A lone tryptophan sits at the end of a strand in S-adenosylmethionine decarboxylase proenzyme, beside a sheet that mixes hydrophobic side chains with histidines. That surface was our target site, and the binder was a 73-residue miniprotein that laid two helices across it.

Here is the target: MKVAVGTHVLGNLYGCPKQLLKKVNVVKAILEKTVTEAKFNSVGNVFHQFTPFGVTGVFILTESHLSIHTWPEKNFATVDVFTCGKEGNAEIGFEILCKYFKPNKVEKQVVHR

And here is the starting binder: GDSPARRRRKARAFARAVRETGALFHRFFVDPLLAVVRGEAPGGMTFDDAVALARRAVRYMERRLQRFQRAER

In silico complex, binder last:
Amino acid sequence: MKVAVGTHVLGNLYGCPKQLLKKVNVVKAILEKTVTEAKFNSVGNVFHQFTPFGVTGVFILTESHLSIHTWPEKNFATVDVFTCGKEGNAEIGFEILCKYFKPNKVEKQVVHR
Amino acid sequence: GDSPARRRRKARAFARAVRETGALFHRFFVDPLLAVVRGEAPGGMTFDDAVALARRAVRYMERRLQRFQRAER
Repeated sequence: MKVAVGTHVLGNLYGCPKQLLKKVNVVKAILEKTVTEAKFNSVGNVFHQFTPFGVTGVFILTESHLSIHTWPEKNFATVDVFTCGKEGNAEIGFEILCKYFKPNKVEKQVVHR
Repeated sequence: GDSPARRRRKARAFARAVRETGALFHRFFVDPLLAVVRGEAPGGMTFDDAVALARRAVRYMERRLQRFQRAER
């Protein structure tokens, strides 16, 4: 019997230190650590630096993804972790993101497809 | 800071901008890149081709977000 194809964890991270959210180099490094620690397999990534600060980015996994958008002026980030099949646990990936981005408040939604 | 009503209006506008930005990013960037990886993209498009297209579209989205942030002030 086949059930949900994947797990989608949507997160709003409040109160993140601004220096963690401003620049692509910092944000991308955090996502790289998350991919490694969650044992995801990345195929590629795309990141963009907004002016003057703010980042949007995604790591593409084989059939999954890990994405972020940051608003440093609000100490706020949105994250999206989607995994399916054998690509690991989306909630573990989300927990690791929270460890590195250091929010003081988190809103989390888990959706199974 | 400002009046409670003004703060609430700004918060609702920001929440909407967050949702719209996420939806556009998924529709125009994430989904096409995944389609390439899954072998479902049209016409021999490579992952590098999809990345190049996504980067071009990001500049359009950046101007829209900046207008929103300016109007919120």

Every structure and outcome you will meet here was computed, and none was tested by experiment. Each candidate was compared with the best design up to that point, which I'll call the parent sequence.

## Candidate 1: position 26

We begin with H to L at position 26, in the first helix, where the histidine hydrogen-bonded to the target's D80. Compared with the parent sequence, this change was predicted to reduce affinity. The binder could no longer be placed reliably. Leucine cannot hydrogen-bond to a carboxylate, which probably explains the loss.

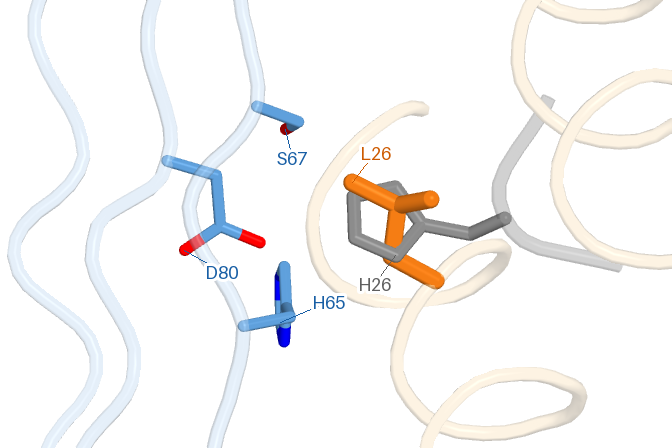
H to L at position 26, with the old side chain gray, the new one orange, and target residues H65, S67 and D80 blue. Each close-up shows one of several predicted models, with close polar atoms joined by dashes; the text counts only contacts that most of the models share.

## Candidate 2: position 22

Next came G to T at position 22, a first-helix glycine with no consistent target contact. The modelled binder showed essentially no change in affinity, so glycine stayed. The threonine grazed the target's T78, and the binder's V18 now rested against it too, apparently adding too little to matter.

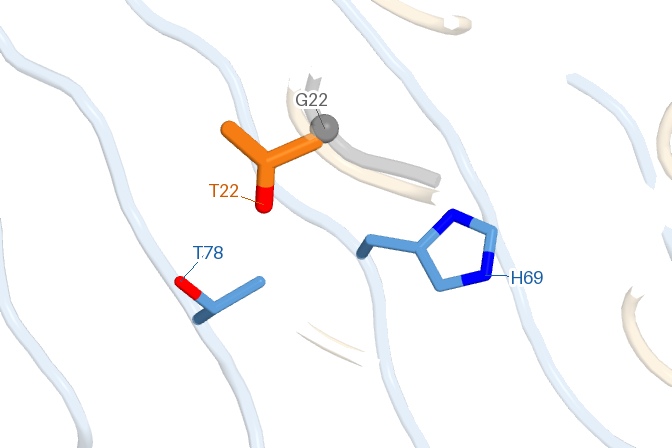
G to T at position 22, with target H69 and T78.

## Candidate 3: position 62

In the second helix, E62 lay against the target's F50 and hydrogen-bonded to its H48 and T51 backbone. With E to D at position 62, predicted affinity held steady. The shorter aspartate kept only the F50 contact, suggesting that those hydrogen bonds contributed little overall. Glutamate remained.

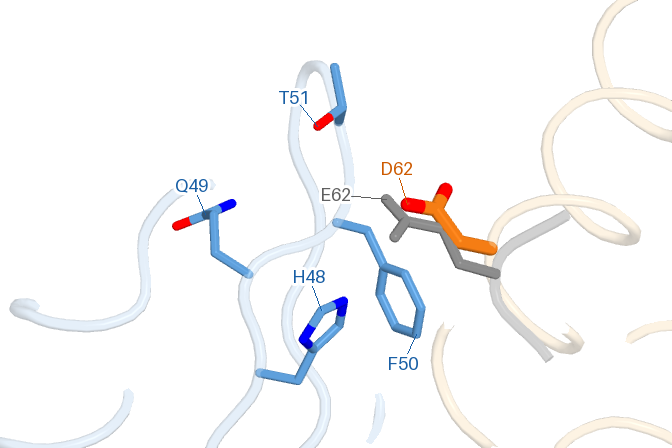
E to D at position 62, with target H48, F50 and T51.

## Candidate 4: position 14

F to D at position 14 replaced a first-helix ring nestled among the target's W71, K74 and F76. This variant was expected to lose affinity. No dependable binding arrangement emerged, but a small, charged side chain would plausibly be a poor partner for that largely aromatic patch, even with a lysine nearby.

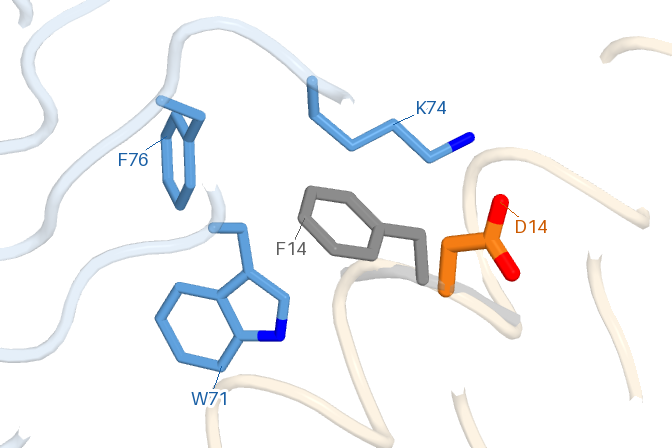
F to D at position 14, overlaid on the parent's pose, with target W71, K74 and F76.

## Candidate 5: position 65

L to A at position 65 trimmed a second-helix leucine that leaned on the target's F50. The change was predicted to preserve affinity, and was not adopted. Alanine made no lasting contact with the target, so the leucine's packing had seemingly been worth little.

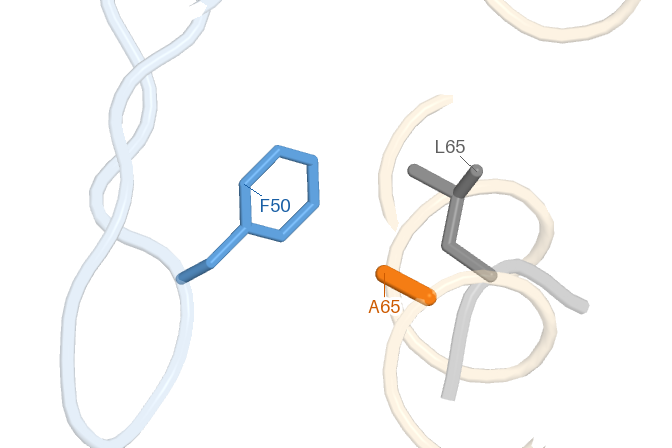
L to A at position 65, with target F50.

## Candidate 6: position 47

Early in the second helix, the binder's F47 covered the target's G44 and I60. Against the parent sequence, the binder carrying F to E at position 47 showed a loss of computed affinity, and its placement became uncertain. A glycine leaves room on a sheet for a ring to lie flat, and a charged glutamate would likely be costly to bury there.

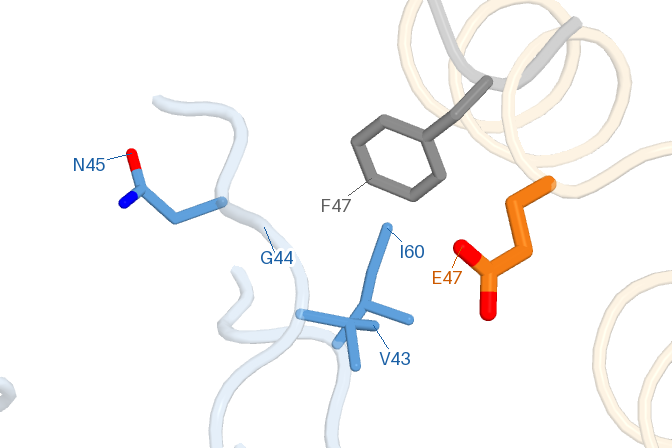
F to E at position 47, with target V43, G44, N45 and I60.

## Candidate 7: position 65

Now back to the leucine beside the target's F50. With L to R at position 65, predicted affinity rose sharply, and this became the parent sequence. Arginine lay along the target's F50 and W71, hydrogen-bonded to the T70 backbone, and formed a salt bridge with E73. The binder's F68 and E72 also gained packing against the target's E73 and K74, respectively. Arginine probably suited the spot because it can run along aromatic rings and still deliver a polar tip beyond them.

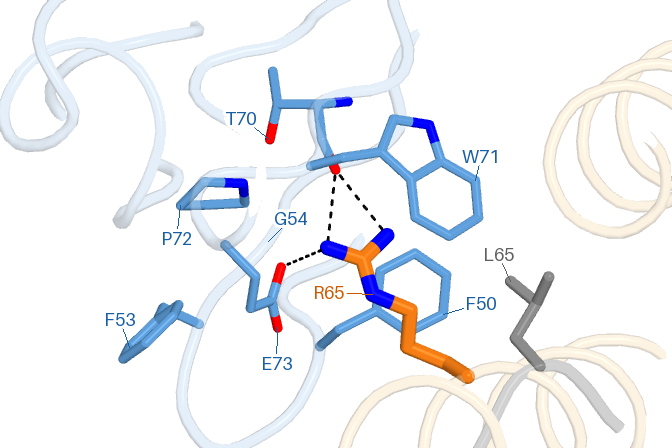
L to R at position 65, with target F50, T70, W71 and E73.

## Candidate 8: position 61

One helical turn away, M to G at position 61 removed a side chain that also rested on the target's F50. The variant was expected to lose a great deal of affinity. Glycine scarcely reached F50, the binder's F25 lost the target's G57, and its F68 lost the target's W71 and E73. Both the missing bulk and glycine's tendency to loosen helices may have contributed.

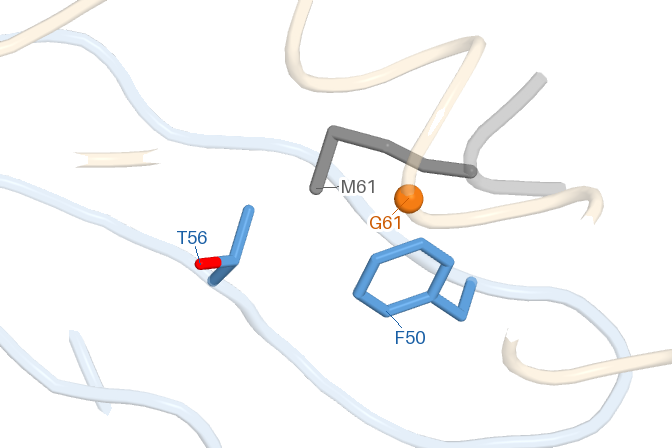
M to G at position 61, with target F50 and T56.

## Candidate 9: position 25

F to Y at position 25 added a hydroxyl to a first-helix ring seated on the target's T56, G57, V58 and H69. This was predicted to reduce affinity. Tyrosine hydrogen-bonded to the target's S67 and kept H69, but left T56 through V58, while the binder's V37, F47 and E72 also lost packing. The new bond apparently did not repay the displaced ring.

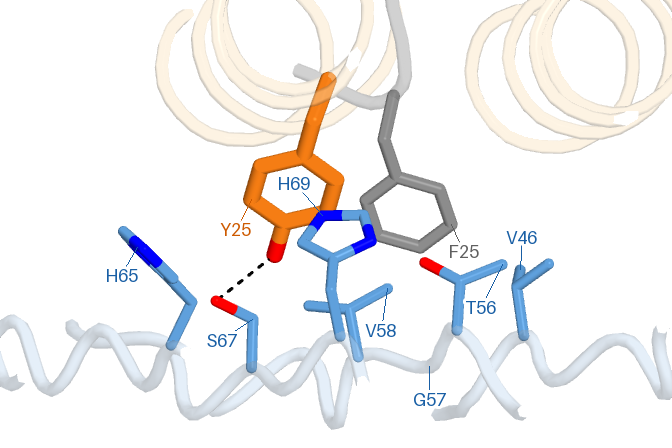
F to Y at position 25, with target T56, G57, V58, S67 and H69.

## Candidate 10: position 65

R to M at position 65 replaced the arginine spanning the target's F50, T70, W71 and E73. In comparison to the parent sequence, this binder showed a loss of modelled affinity. Methionine still covered F50 and W71, but the polar links were gone, as was packing between binder E72 and target K74. Covering the rings was evidently only part of arginine's contribution.

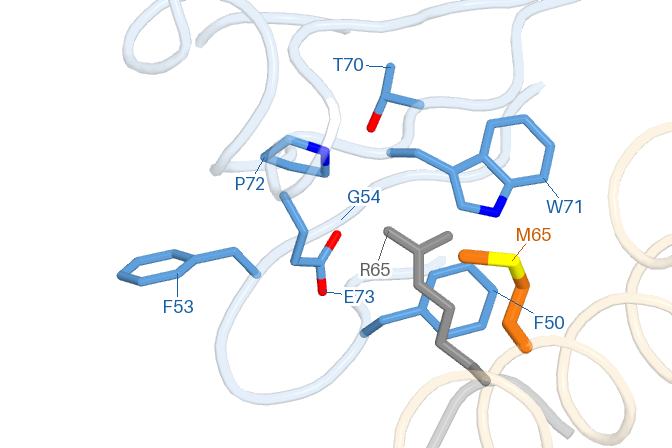
R to M at position 65, with target F50, T70, W71 and E73.

## Candidate 11: position 17

In the first helix, A17 sat against the target's W71. With A to H at position 17, computed affinity rose, and histidine joined R65 in the parent sequence. It both packed against W71 and hydrogen-bonded to it, a likely source of the gain. Elsewhere, binder E62 gained a bond to the target's T51 backbone, while binder F68 let go of the target's W71, E73 and K74.

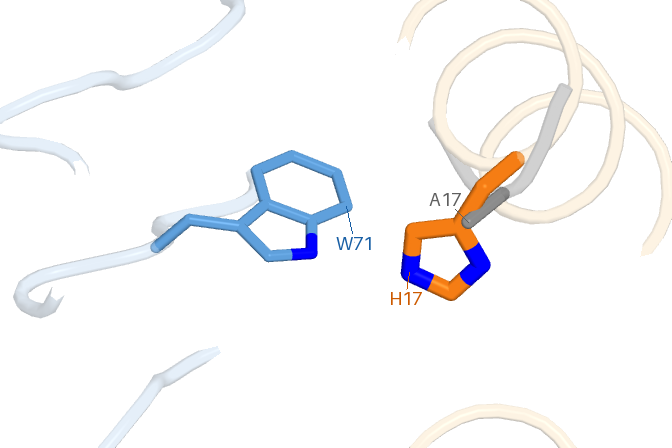
A to H at position 17, with target W71.

## Candidate 12: position 17

H to L at position 17 exchanged that partner of the target's W71 for a purely hydrophobic one. The variant was expected to lose affinity heavily. Leucine only brushed the tryptophan and offered no hydrogen bond. Its branched shape probably fitted poorly where a small alanine or a flat histidine could settle.

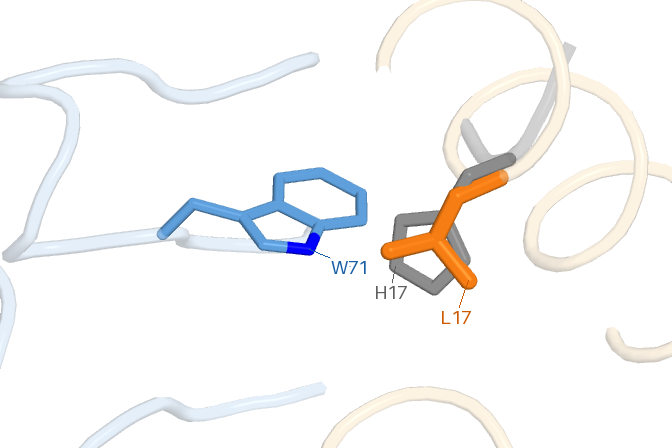
H to L at position 17, with target W71.

## Candidate 13: position 21

T to E at position 21 altered another first-helix neighbor of the target's W71. The change was predicted to preserve affinity, so threonine stayed. Glutamate kept that contact and hydrogen-bonded to the target's H69. However, the binder's V30 and V51 lost packing, and R65 lost its salt bridge to target E73, so gains and losses may have cancelled.

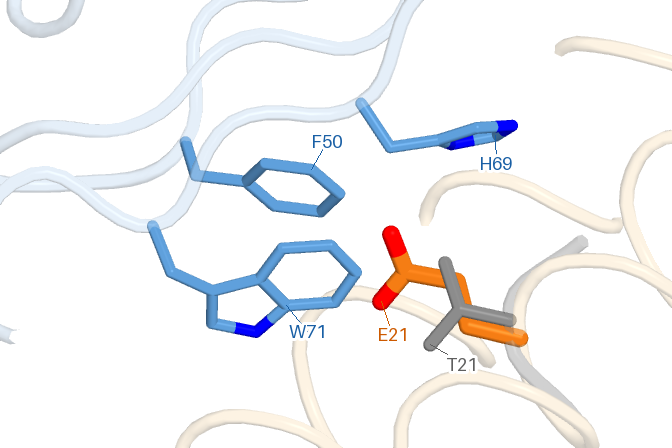
T to E at position 21, with target F50, H69 and W71.

## Candidate 14: position 58

Midway along the second helix, the binder's V58 touched the target's H48. The binder carrying V to L at position 58 showed no real change in predicted affinity and was set aside. Leucine met the same histidine, while binder V30 slipped off the target's V58. The extra carbon seemed to reach nothing new.

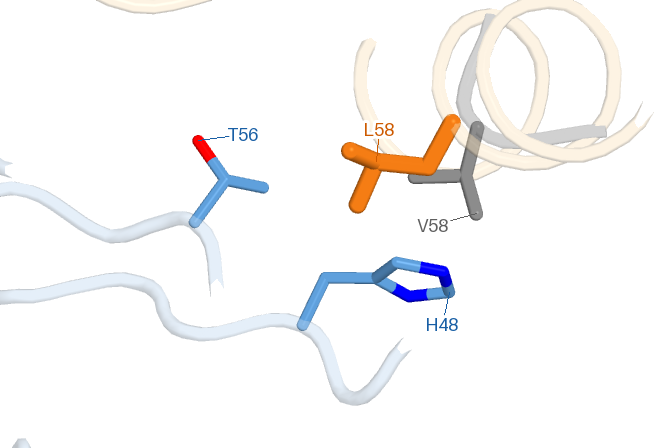
V to L at position 58, with target H48 and T56.

## Candidate 15: position 65

Consider again the arginine contacting the target's F50, T70, W71 and E73. With R to K at position 65, modelled affinity fell. Lysine retained only the packing against F50. Positive charge alone therefore seemed insufficient, and arginine's longer reach and flat, hydrogen-bonding tip probably made the difference.

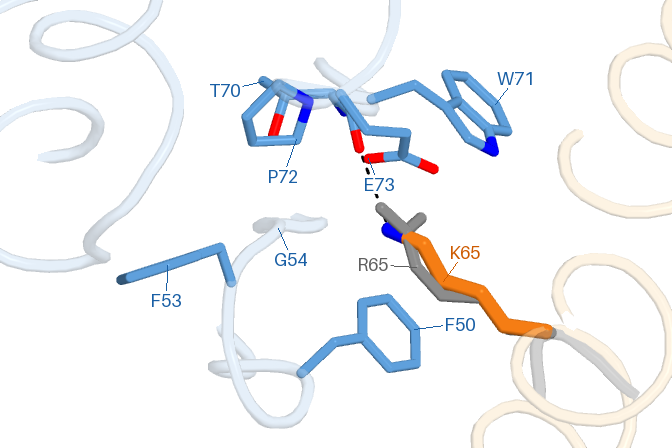
R to K at position 65, with target F50, T70, W71 and E73.

## Candidate 16: position 55

R to Q at position 55 neutralized a second-helix residue that just skimmed the target's F47. This variant was expected to keep the affinity of the parent sequence. Glutamine found no stable partner on the target, consistent with a peripheral role for this position in that parent. Arginine was retained.

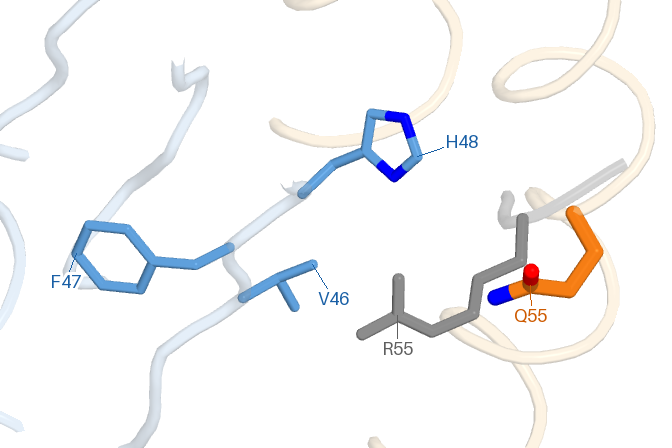
R to Q at position 55, with target V46, F47 and H48.

## Candidate 17: position 34

L to E at position 34 put a charge late in the first helix, where leucine met the target's I60 and E63. It was predicted to preserve affinity, and the parent sequence stood. Glutamate still lay against I60 and added a hydrogen bond to the target's H65, perhaps offsetting the cost of partly burying a charge.

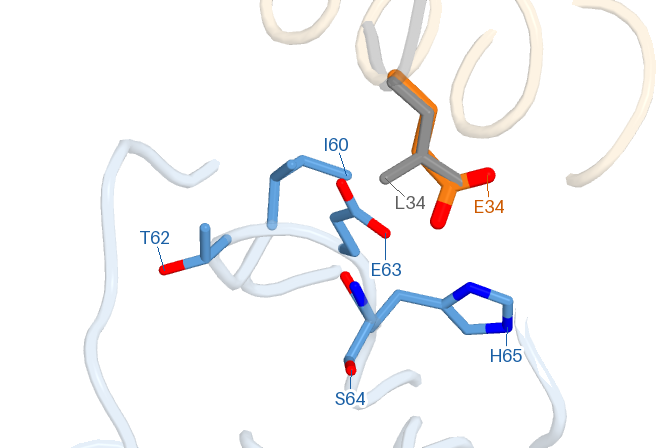
L to E at position 34, with target I60, E63 and H65.

## Candidate 18: position 58

V to F at position 58 revisited the valine on the target's H48. Compared with the parent sequence, this binder showed a gain in computed affinity, and the change was carried forward. The ring spanned the target's V46, H48 and T56, probably filling space that neither valine nor leucine could. The gain came even though binder F29 and V30 lost packing on target V46 and V58, respectively, and R65 lost its salt bridge to target E73.

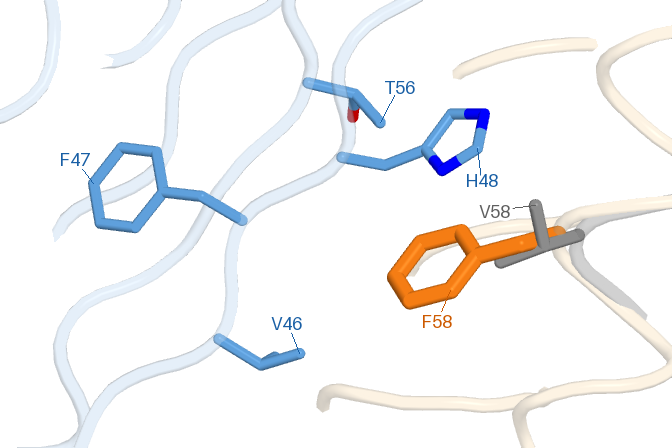
V to F at position 58, with target V46, F47, H48 and T56.

## Candidate 19: position 29

In the first helix, F29 now made only glancing contact with the target's V46. With F to V at position 29, predicted affinity rose, and valine was kept. It touched the target's V46 and V58 only lightly. Binder V30 regained target V58 and binder R55 hydrogen-bonded to the target's F47 backbone, while the binder's own F47 and V51 lost some packing. The smaller residue may have eased crowding near the binder's F58, though these mixed contacts do not settle the reason.

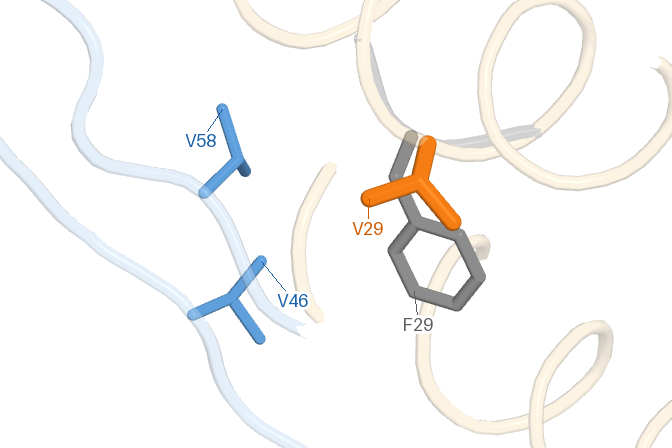
F to V at position 29, with target V46 and V58.

## What this target wants

The best design overall was candidate 19, predicted to bind far better than the start. It combined A to H at position 17, F to V at position 29, V to F at position 58, and L to R at position 65.

Here is its sequence: GDSPARRRRKARAFARHVRETGALFHRFVVDPLLAVVRGEAPGGMTFDDAVALARRAFRYMERRRQRFQRAER

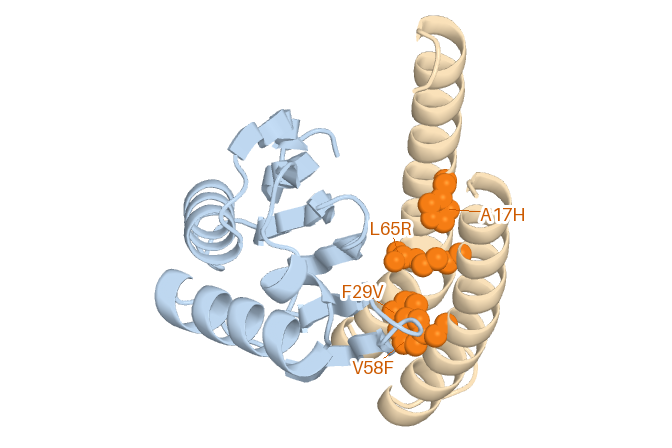
The whole final complex, with the target pale blue, the binder pale orange, and side chains that differ from the start as orange spheres.

So let's return to the tryptophan. The predictions favored surrounding the target's W71 with a phenylalanine at binder position 14, a hydrogen-bonding histidine at 17, and an arginine at 65 that also reached the target's T70 backbone. That arginine's salt bridge appeared dispensable, since the best design lacked it.

Across the sheet, they favored phenylalanines at binder positions 25, 47 and 58, a histidine at 26 to bond with target D80, and a methionine at 61 against target F50. With the binder's F58 present, they preferred a small valine to a ring at 29. Positions 21, 22, 34, 55 and 62 each tolerated the one alternative tried.

They argued against acidic residues at binder positions 14 and 47, leucine at 17 or 26, tyrosine at 25, glycine at 61, and lysine or methionine as stand-ins for arginine at 65. An added hydrogen bond was no guarantee of a predicted gain, and the side chains favored around the tryptophan made theirs while also packing against the target.